# Substitutions in a nanobody against a Leuconostoc YopX family protein

The target is a YopX family protein from Leuconostoc.

Target sequence: MREIKFRAWNSSISVLANVIEIRFNQNSILTDDSKFLWDLNKAVLEQYTGIDDRVGNAVCENDIVEIEYTAGHHEKWDMDTLARIEDYDDVDTIVRGVVHIWPSTGVIINHISSENPEQFVGDYRVPQYLHINRDCIVIGNIHENVDLLVDGTDRISPDDIGNDIHEFLHGGDK

Starting nanobody: QVQLQESGGGLVQAGGSLRLSCAASGNTSSLLYMGWYRQAPGKEREFVAAISSSGTTNYADSVKGRFTISRDNAKNTVYLQMNSLKPEDTAVYYCASIFRGYWGQGTQVTVSS

Here is the predicted structure of the unmutated complex.
């Protein structure tokens, strides 16, 4: 059974709350955190993906999740002797990404980083996006925890992350 | 193959503390995300806490602020420090790999009022 629910971020008060009602004719939102209606134009609505993570947390758009990721088999050959000179079965790492619902692709993460970036050499790159299912764990969201997406020197703003999904939905041809 | 062995359970009075340990053995290189679940009699097994190999933690709301998960990667051991225990924390506590399907046999924690 597909459950339809939303949460909303109100940047004016820095609150993320579950949506109780969306009142389109009044352009307003009622949440479980507030006695007051929110202006729909000043809130960021985020849809529940229909996935609960491995530990029971609902996974919504703009959540930051971690997954275990195994990069494929890596081999190097000496093409003169045809001898195998390196052979890696897997890269086992934890990757982080931002959750999106892409209409033609499904529930994915992008802005992916690995805790072991040194393991990605040659033709093995951290993916631009990955499909996810319940084999993930929510560790934060882009509004309250953007620091989880960068080391300590480079920051990704929530606006930059939101623009990726907007461009995908409207263009797809970039 | 991986084996998980819990220890540190027991009987404690409400407001008290216990520290659980989970020792992993075997092929442990794939144990990147580890955690604790618990199951009280007549209830479903529920999540308690998780920790990644890099130290990222997650807690169930019911234990947040009272329980602390930690790990020692060199010893392949995960710990659960349980403070301010309540009778409703009474359960069998299981160590588990979050994603890999490995489970310990469980250790009983009983909190008397």
């Amino acid at each position: 059974m597909r459950e339809i629910k939303f949460r909303a971020w109100n940047s004016s008060i820095s609150v993320l709350a579950n949506v109780i009602e969306i009142r389109f004719n009044q352009n307003s939102i009622l949440t479980d955190d507030s006695k007051f209606l929110w202006d729909l134009n000043k809130a960021v609505l985020e849809q529940y993906t229909g996935i609960d993570d491995r530990v029971g947390n609902a996974v919504c758009e703009n959540d930051i999740v971690e997954i275990e990721y195994t990069a494929g088999h890596h081999e190097k050959w000496d093409m003169d002797t045809l001898a195998r000179i390196e052979d890696y079965d897997d890269v086992d790492t934890i990757v982080r990404g931002v959750v999106h619902i892409w209409p033609s692709t499904g529930v994915i993460i992008n802005h992916i980083s690995s805790e072991n970036p040194e393991q990605f050499v040659g033709d093995y790159r951290v993916p631009q996006y990955l499909h996810i299912n319940r084999d993930c764990i929510v560790i934060g969201n882009i509004h309250e925890n953007v620091d989880l997406l960068v080391d300590g020197t480079d920051r990704i703003s929530p606006d930059d992350i939101g623009n990726d999904i907007h461009e995908f939905l409207h263009g797809g041809d970039k | 193959q991986v084996q998980l062995q819990e220890s540190g359970g027991g009987l404690v009075q409400a407001g008290g503390s216990l520290r659980l340990s989970c020792a992993a053995s075997g092929n442990t290189s794939s144990l990147l995300y580890m955690g604790w679940y618990r199951q009280a009699p007549g209830k479903e097994r529920e999540f308690v806490a998780a920790i990644s190999s890099s130290g990222t933690t997650n807690y169930a709301d019911s234990v947040k602020g009272r329980f602390t998960i930690s790990r020692d990667n060199a010893k392949n051991t995960v710990y659960l420090q349980m403070n301010s225990l309540k009778p409703e924390d009474t359960a069998v506590y299981y160590c588990a790999s979050i994603f890999r399907g490995y489970w310990g046999q469980g250790t009983q924690v009983t909190v008397s009022s």

All structures and binding outcomes here are computed predictions, and none has been checked by experiment.

## Y33T/R100D

Y33T/R100D is predicted to be strongly deleterious, and the starting design remains the current lead. Binder Tyr33 in CDR1 hydrogen-bonds to target Glu66 and rests against Ile94 and Ile137, while binder Arg100 in CDR3 forms a salt bridge with target Glu68. The variant cannot be placed reliably on the target. Losing the ring, putting an acid near Glu68, or both could be responsible.

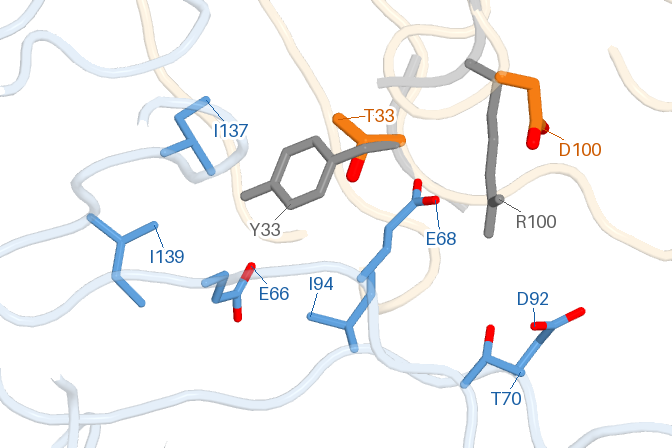
Y33T/R100D laid onto the lead's pose, with old side chains gray, new ones orange and target residues, including Glu66, Glu68, Ile94 and Ile137, blue. Throughout, dashed lines are the polar contacts of just the one model drawn; the text goes by what most predictions agree on, which may be fewer bonds.

## I98Q

I98Q underperforms severely in silico. Binder Ile98 lies against target Arg54 and makes a backbone hydrogen bond to it, but the variant has no dependable binding geometry. Glutamine offers the same backbone groups, so the likely problem is the loss of a branched, nonpolar side chain.

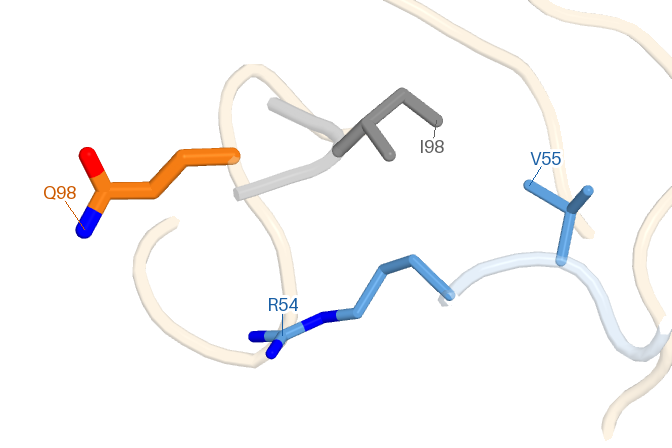
I98Q laid onto the lead's pose, beside target Arg54 and Val55.

## F99Y/R100I

The F99Y/R100I variant is predicted to bind far more weakly, and its placement is uncertain. In the current lead, binder Phe99 sits among target Arg54, Glu68, Asp135, Cys136 and Ile137. Tyrosine adds a hydroxyl to that ring, while isoleucine cannot replace the salt bridge of binder Arg100. Their effects cannot be separated here.

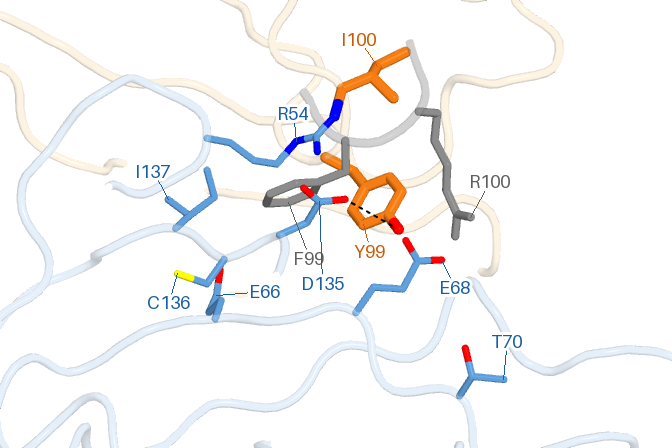
F99Y/R100I with nearby target residues, including Arg54, Glu68, Asp135 and Ile137.

## S54Y

S54Y is predicted to be beneficial and becomes the current lead. Binder Ser54 in CDR2 touches only target Glu115, with which it forms a hydrogen bond. Tyrosine spreads across target Ile94, Glu115 and Asn116 and hydrogen-bonds to Asn116 instead. The wider coverage apparently outweighs hydrogen bonds lost elsewhere, from binder Ser53 to target Glu115 and from the binder's Tyr33 backbone to target Glu68.

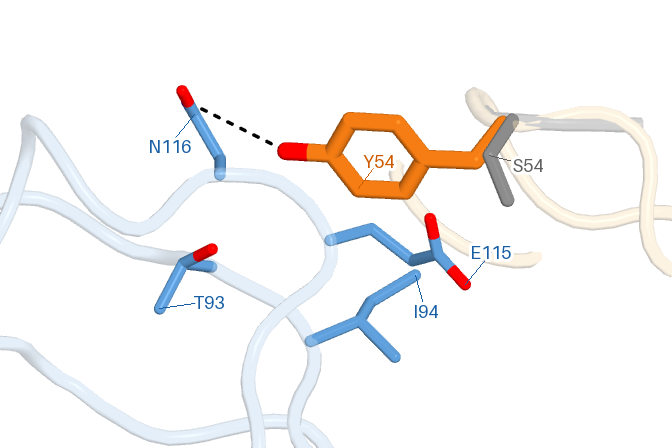
S54Y beside target Thr93, Ile94, Glu115 and Asn116.

## N58Y

With N58Y, predicted binding is much weaker than in the current lead. Binder Asn58 in CDR2 contacts target Ile137 and hydrogen-bonds to the backbone of Val138. Tyrosine gives up that bond and lies against Ile137 and Ile139, while binder Thr56 loses target Ile139 and binder Ile98 loses a contact with target Val55. The bulky ring may be displacing other parts of the binder.

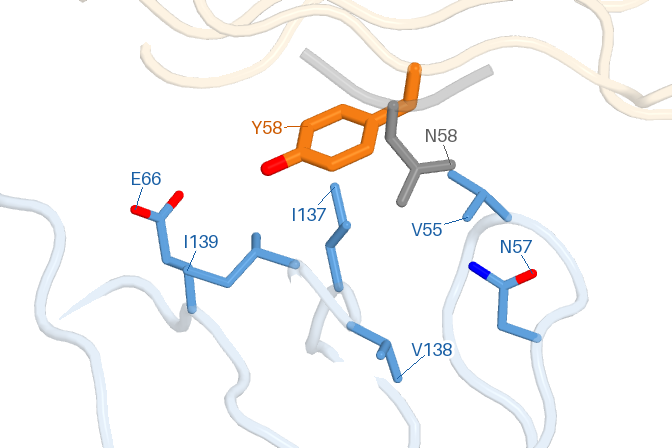
N58Y near target Val55, Ile137, Val138 and Ile139.

## S52N/N58V

S52N/N58V outperforms the current lead in silico, and both substitutions are carried forward. Binder Ser52 in CDR2 only grazes target Glu66 and Ile94, whereas the longer asparagine hydrogen-bonds to the first and rests on the second. Binder Val58 meets target Ile137 and Ile139, a natural match for a compact nonpolar group.

Valine, like tyrosine, gives up the bond to target Val138, which suggests that size matters here. Either substitution could supply the gain, however.

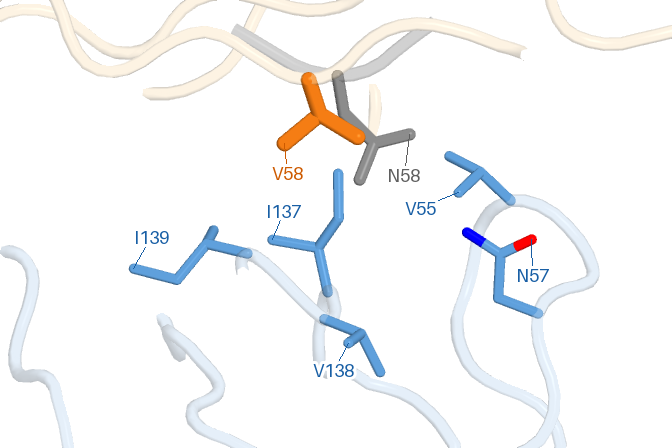
N58V near target Ile137, Val138 and Ile139.

## F99Y/R100G

F99Y/R100G is predicted to be deleterious. Binder Arg100 now pairs with both Glu68 and Asp92 of the target, and glycine makes no lasting contact in its place. Binder Tyr99 keeps most of the ring's partners but loses target Cys136, and binder Ile98 parts from target Val55. The missing salt bridges are a plausible cost, though the hydroxyl may contribute.

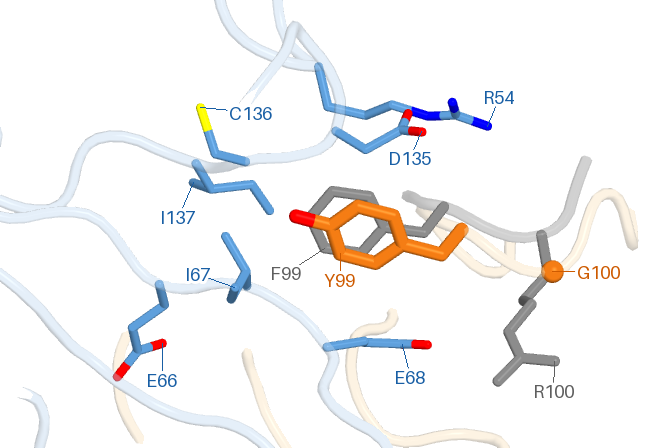
F99Y/R100G among target Arg54, Glu68, Asp135, Cys136 and Ile137.

## I98L/F99W

I98L/F99W underperforms the current lead in silico. Binder Leu98 keeps the backbone hydrogen bond to target Arg54, but its packing shifts from target Arg54 and Val55 to Val55 and Ile137. Binder Trp99 retains all of phenylalanine's partners and adds target Ile67. These contacts do not readily explain the decline.

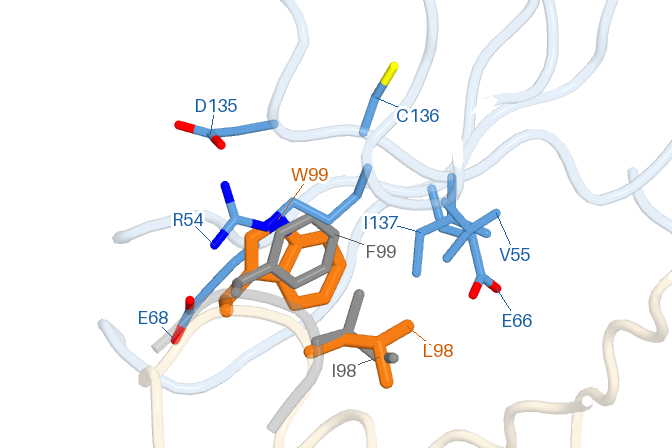
I98L/F99W beside target Arg54, Val55, Glu68 and Ile137.

## Y33D/S53D

Y33D/S53D is predicted to bind much more weakly, with no reliable model of the complex. Binder Ser53 only brushes target Ile94, whereas binder Tyr33 engages target Glu66, Ile94 and Ile137. Removing the ring while adding negative charge near the target's glutamates probably harms both packing and electrostatics.

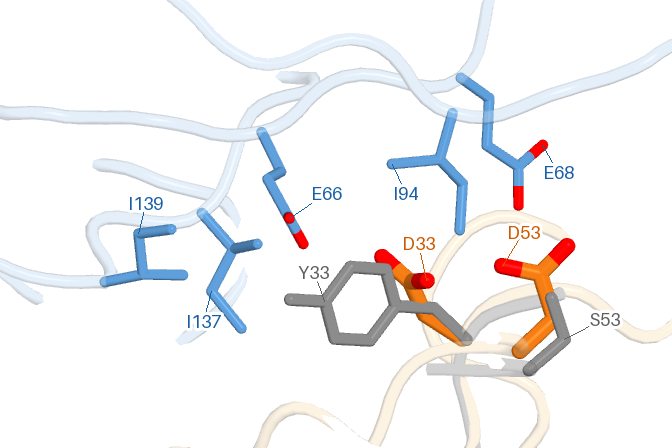
Y33D/S53D laid onto the lead's pose, near target Glu66, Glu68, Ile94 and Ile137.

## S53G/F99P

S53G/F99P underperforms by a wide margin in silico and finds no convincing position on the target. Binder Ser53 has little contact to lose, so suspicion falls on binder Pro99, which constrains the backbone and lacks the aromatic ring that spans target Arg54, Glu68 and Ile137. Glycine could also loosen CDR2.

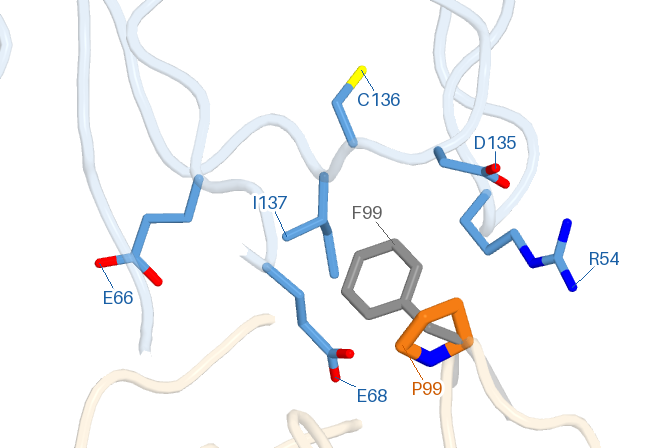
F99P laid onto the lead's pose, among target Arg54, Glu68, Asp135, Cys136 and Ile137.

## Y33W/T56V

The Y33W/T56V variant is predicted to bind more tightly and becomes the current lead. Binder Trp33 preserves tyrosine's packing and its hydrogen bond to target Glu66, extends to target Ile139 and regains the backbone hydrogen bond to target Glu68. Binder Val56 stays against Ile139 but gives up threonine's hydrogen bond to target Arg96.

Both substitutions add nonpolar surface over the target's isoleucines, which may explain the gain, although neither is tested alone.

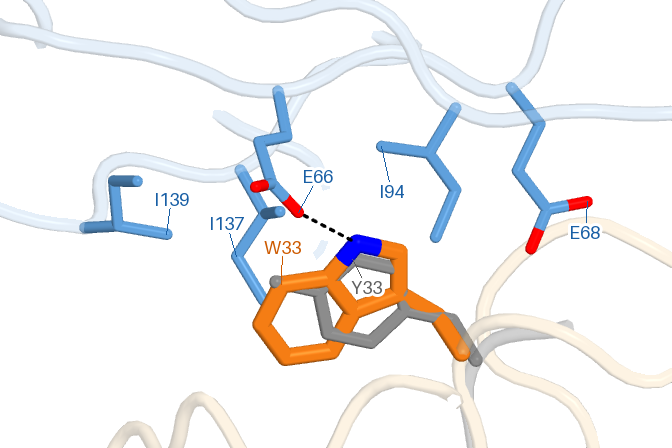
Y33W with target Glu66, Glu68, Ile94, Ile137 and Ile139.

## S30D

S30D is predicted to be roughly neutral and is not kept. Binder Ser30 in CDR1 touches target Asp92, and aspartate puts a like charge close to it. The lack of a clear penalty suggests a tolerant position, perhaps because solvent screens the repulsion.

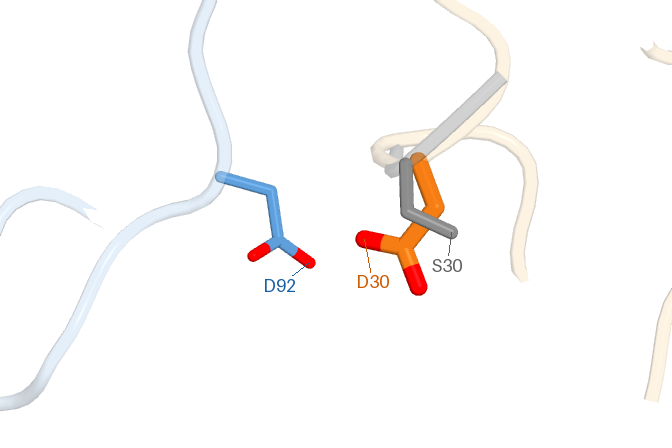
S30D beside target Asp92.

## N52R/R100Y

For N52R/R100Y, the predicted effect is strongly deleterious. Binder Arg52 replaces asparagine's hydrogen bond with salt bridges to target Glu66 and Glu115, but approaches the target's positive Arg96. Binder Tyr100 touches and hydrogen-bonds to target Glu68, giving up the salt bridges to Glu68 and Asp92.

Elsewhere, binder Leu32 loses target Asp92, binder Tyr54 loses target Ile94, and binder Trp33 loses its backbone bond to Glu68. Repulsion and these scattered losses appear to outweigh the new charge pairs.

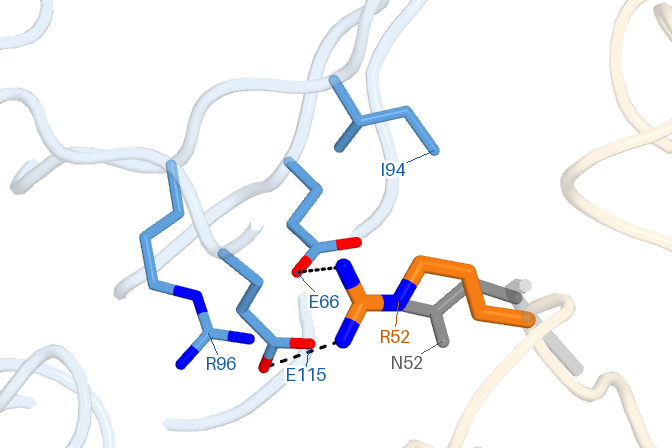
N52R among target Glu66, Ile94, Arg96 and Glu115.

## L32T/I98N

L32T/I98N is predicted to bind far more weakly, and no trustworthy bound arrangement emerges. In the current lead, binder Leu32 in CDR1 covers target Glu68, Asp92, Thr93 and Ile94, and binder Ile98 lies against target Arg54 and Val55. Smaller polar side chains probably fill these sites poorly. Since I98Q alone has a similar effect, the role of L32T remains unclear.

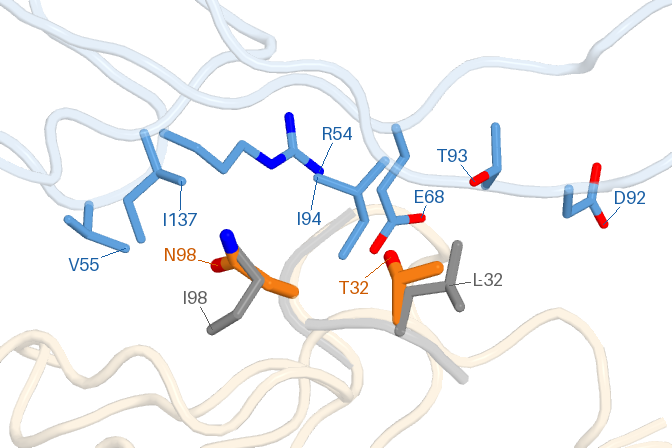
L32T/I98N laid onto the lead's pose, near target Arg54, Val55, Glu68, Asp92 and Ile94.

## R100K

R100K performs about as well as the current lead in silico, so binder Arg100 stays. Lysine reproduces the salt bridges to target Glu68 and Asp92, suggesting that a positive charge on a long side chain matters more than arginine's particular shape.

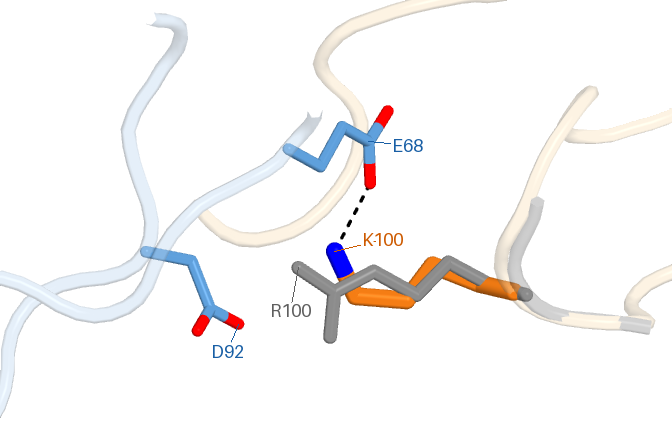
R100K beside target Glu68 and Asp92.

## Y33W/S52N/S54Y/T56V/N58V

The best design overall carries Y33W/S52N/S54Y/T56V/N58V. It is predicted to bind much more tightly than the starting nanobody, with a confidently modelled interface.

Final nanobody: QVQLQESGGGLVQAGGSLRLSCAASGNTSSLLWMGWYRQAPGKEREFVAAINSYGVTVYADSVKGRFTISRDNAKNTVYLQMNSLKPEDTAVYYCASIFRGYWGQGTQVTVSS

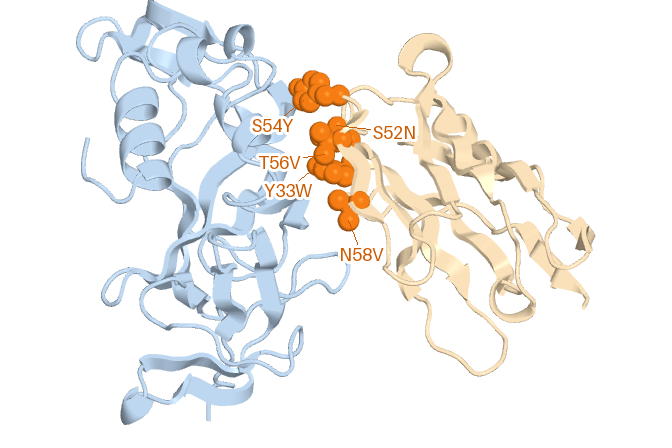
The final complex, with the target pale blue, the binder pale orange and side chains that differ from the start as orange spheres.

The predictions favor a binder that covers the target's strand residues Ile94, Ile137 and Ile139 while offering polar partners to Glu66, Glu68 and Asp92. In the binder's CDR1, that means keeping Leu32 and placing an aromatic hydrogen-bond donor at 33. In CDR2, Tyr54 is the only gain shown by a single substitution. A neutral amide at 52 and compact nonpolar groups at 56 and 58 are, like Trp33, supported only through paired changes. In CDR3, the preference is for isoleucine at 98, phenylalanine at 99, and arginine or lysine at 100.

The predictions disfavor a bulky ring at binder position 58 and polar side chains at 98. Paired substitutions also argue against small or acidic residues at 33, arginine at 52, proline at 99 and removal of the positive charge at 100.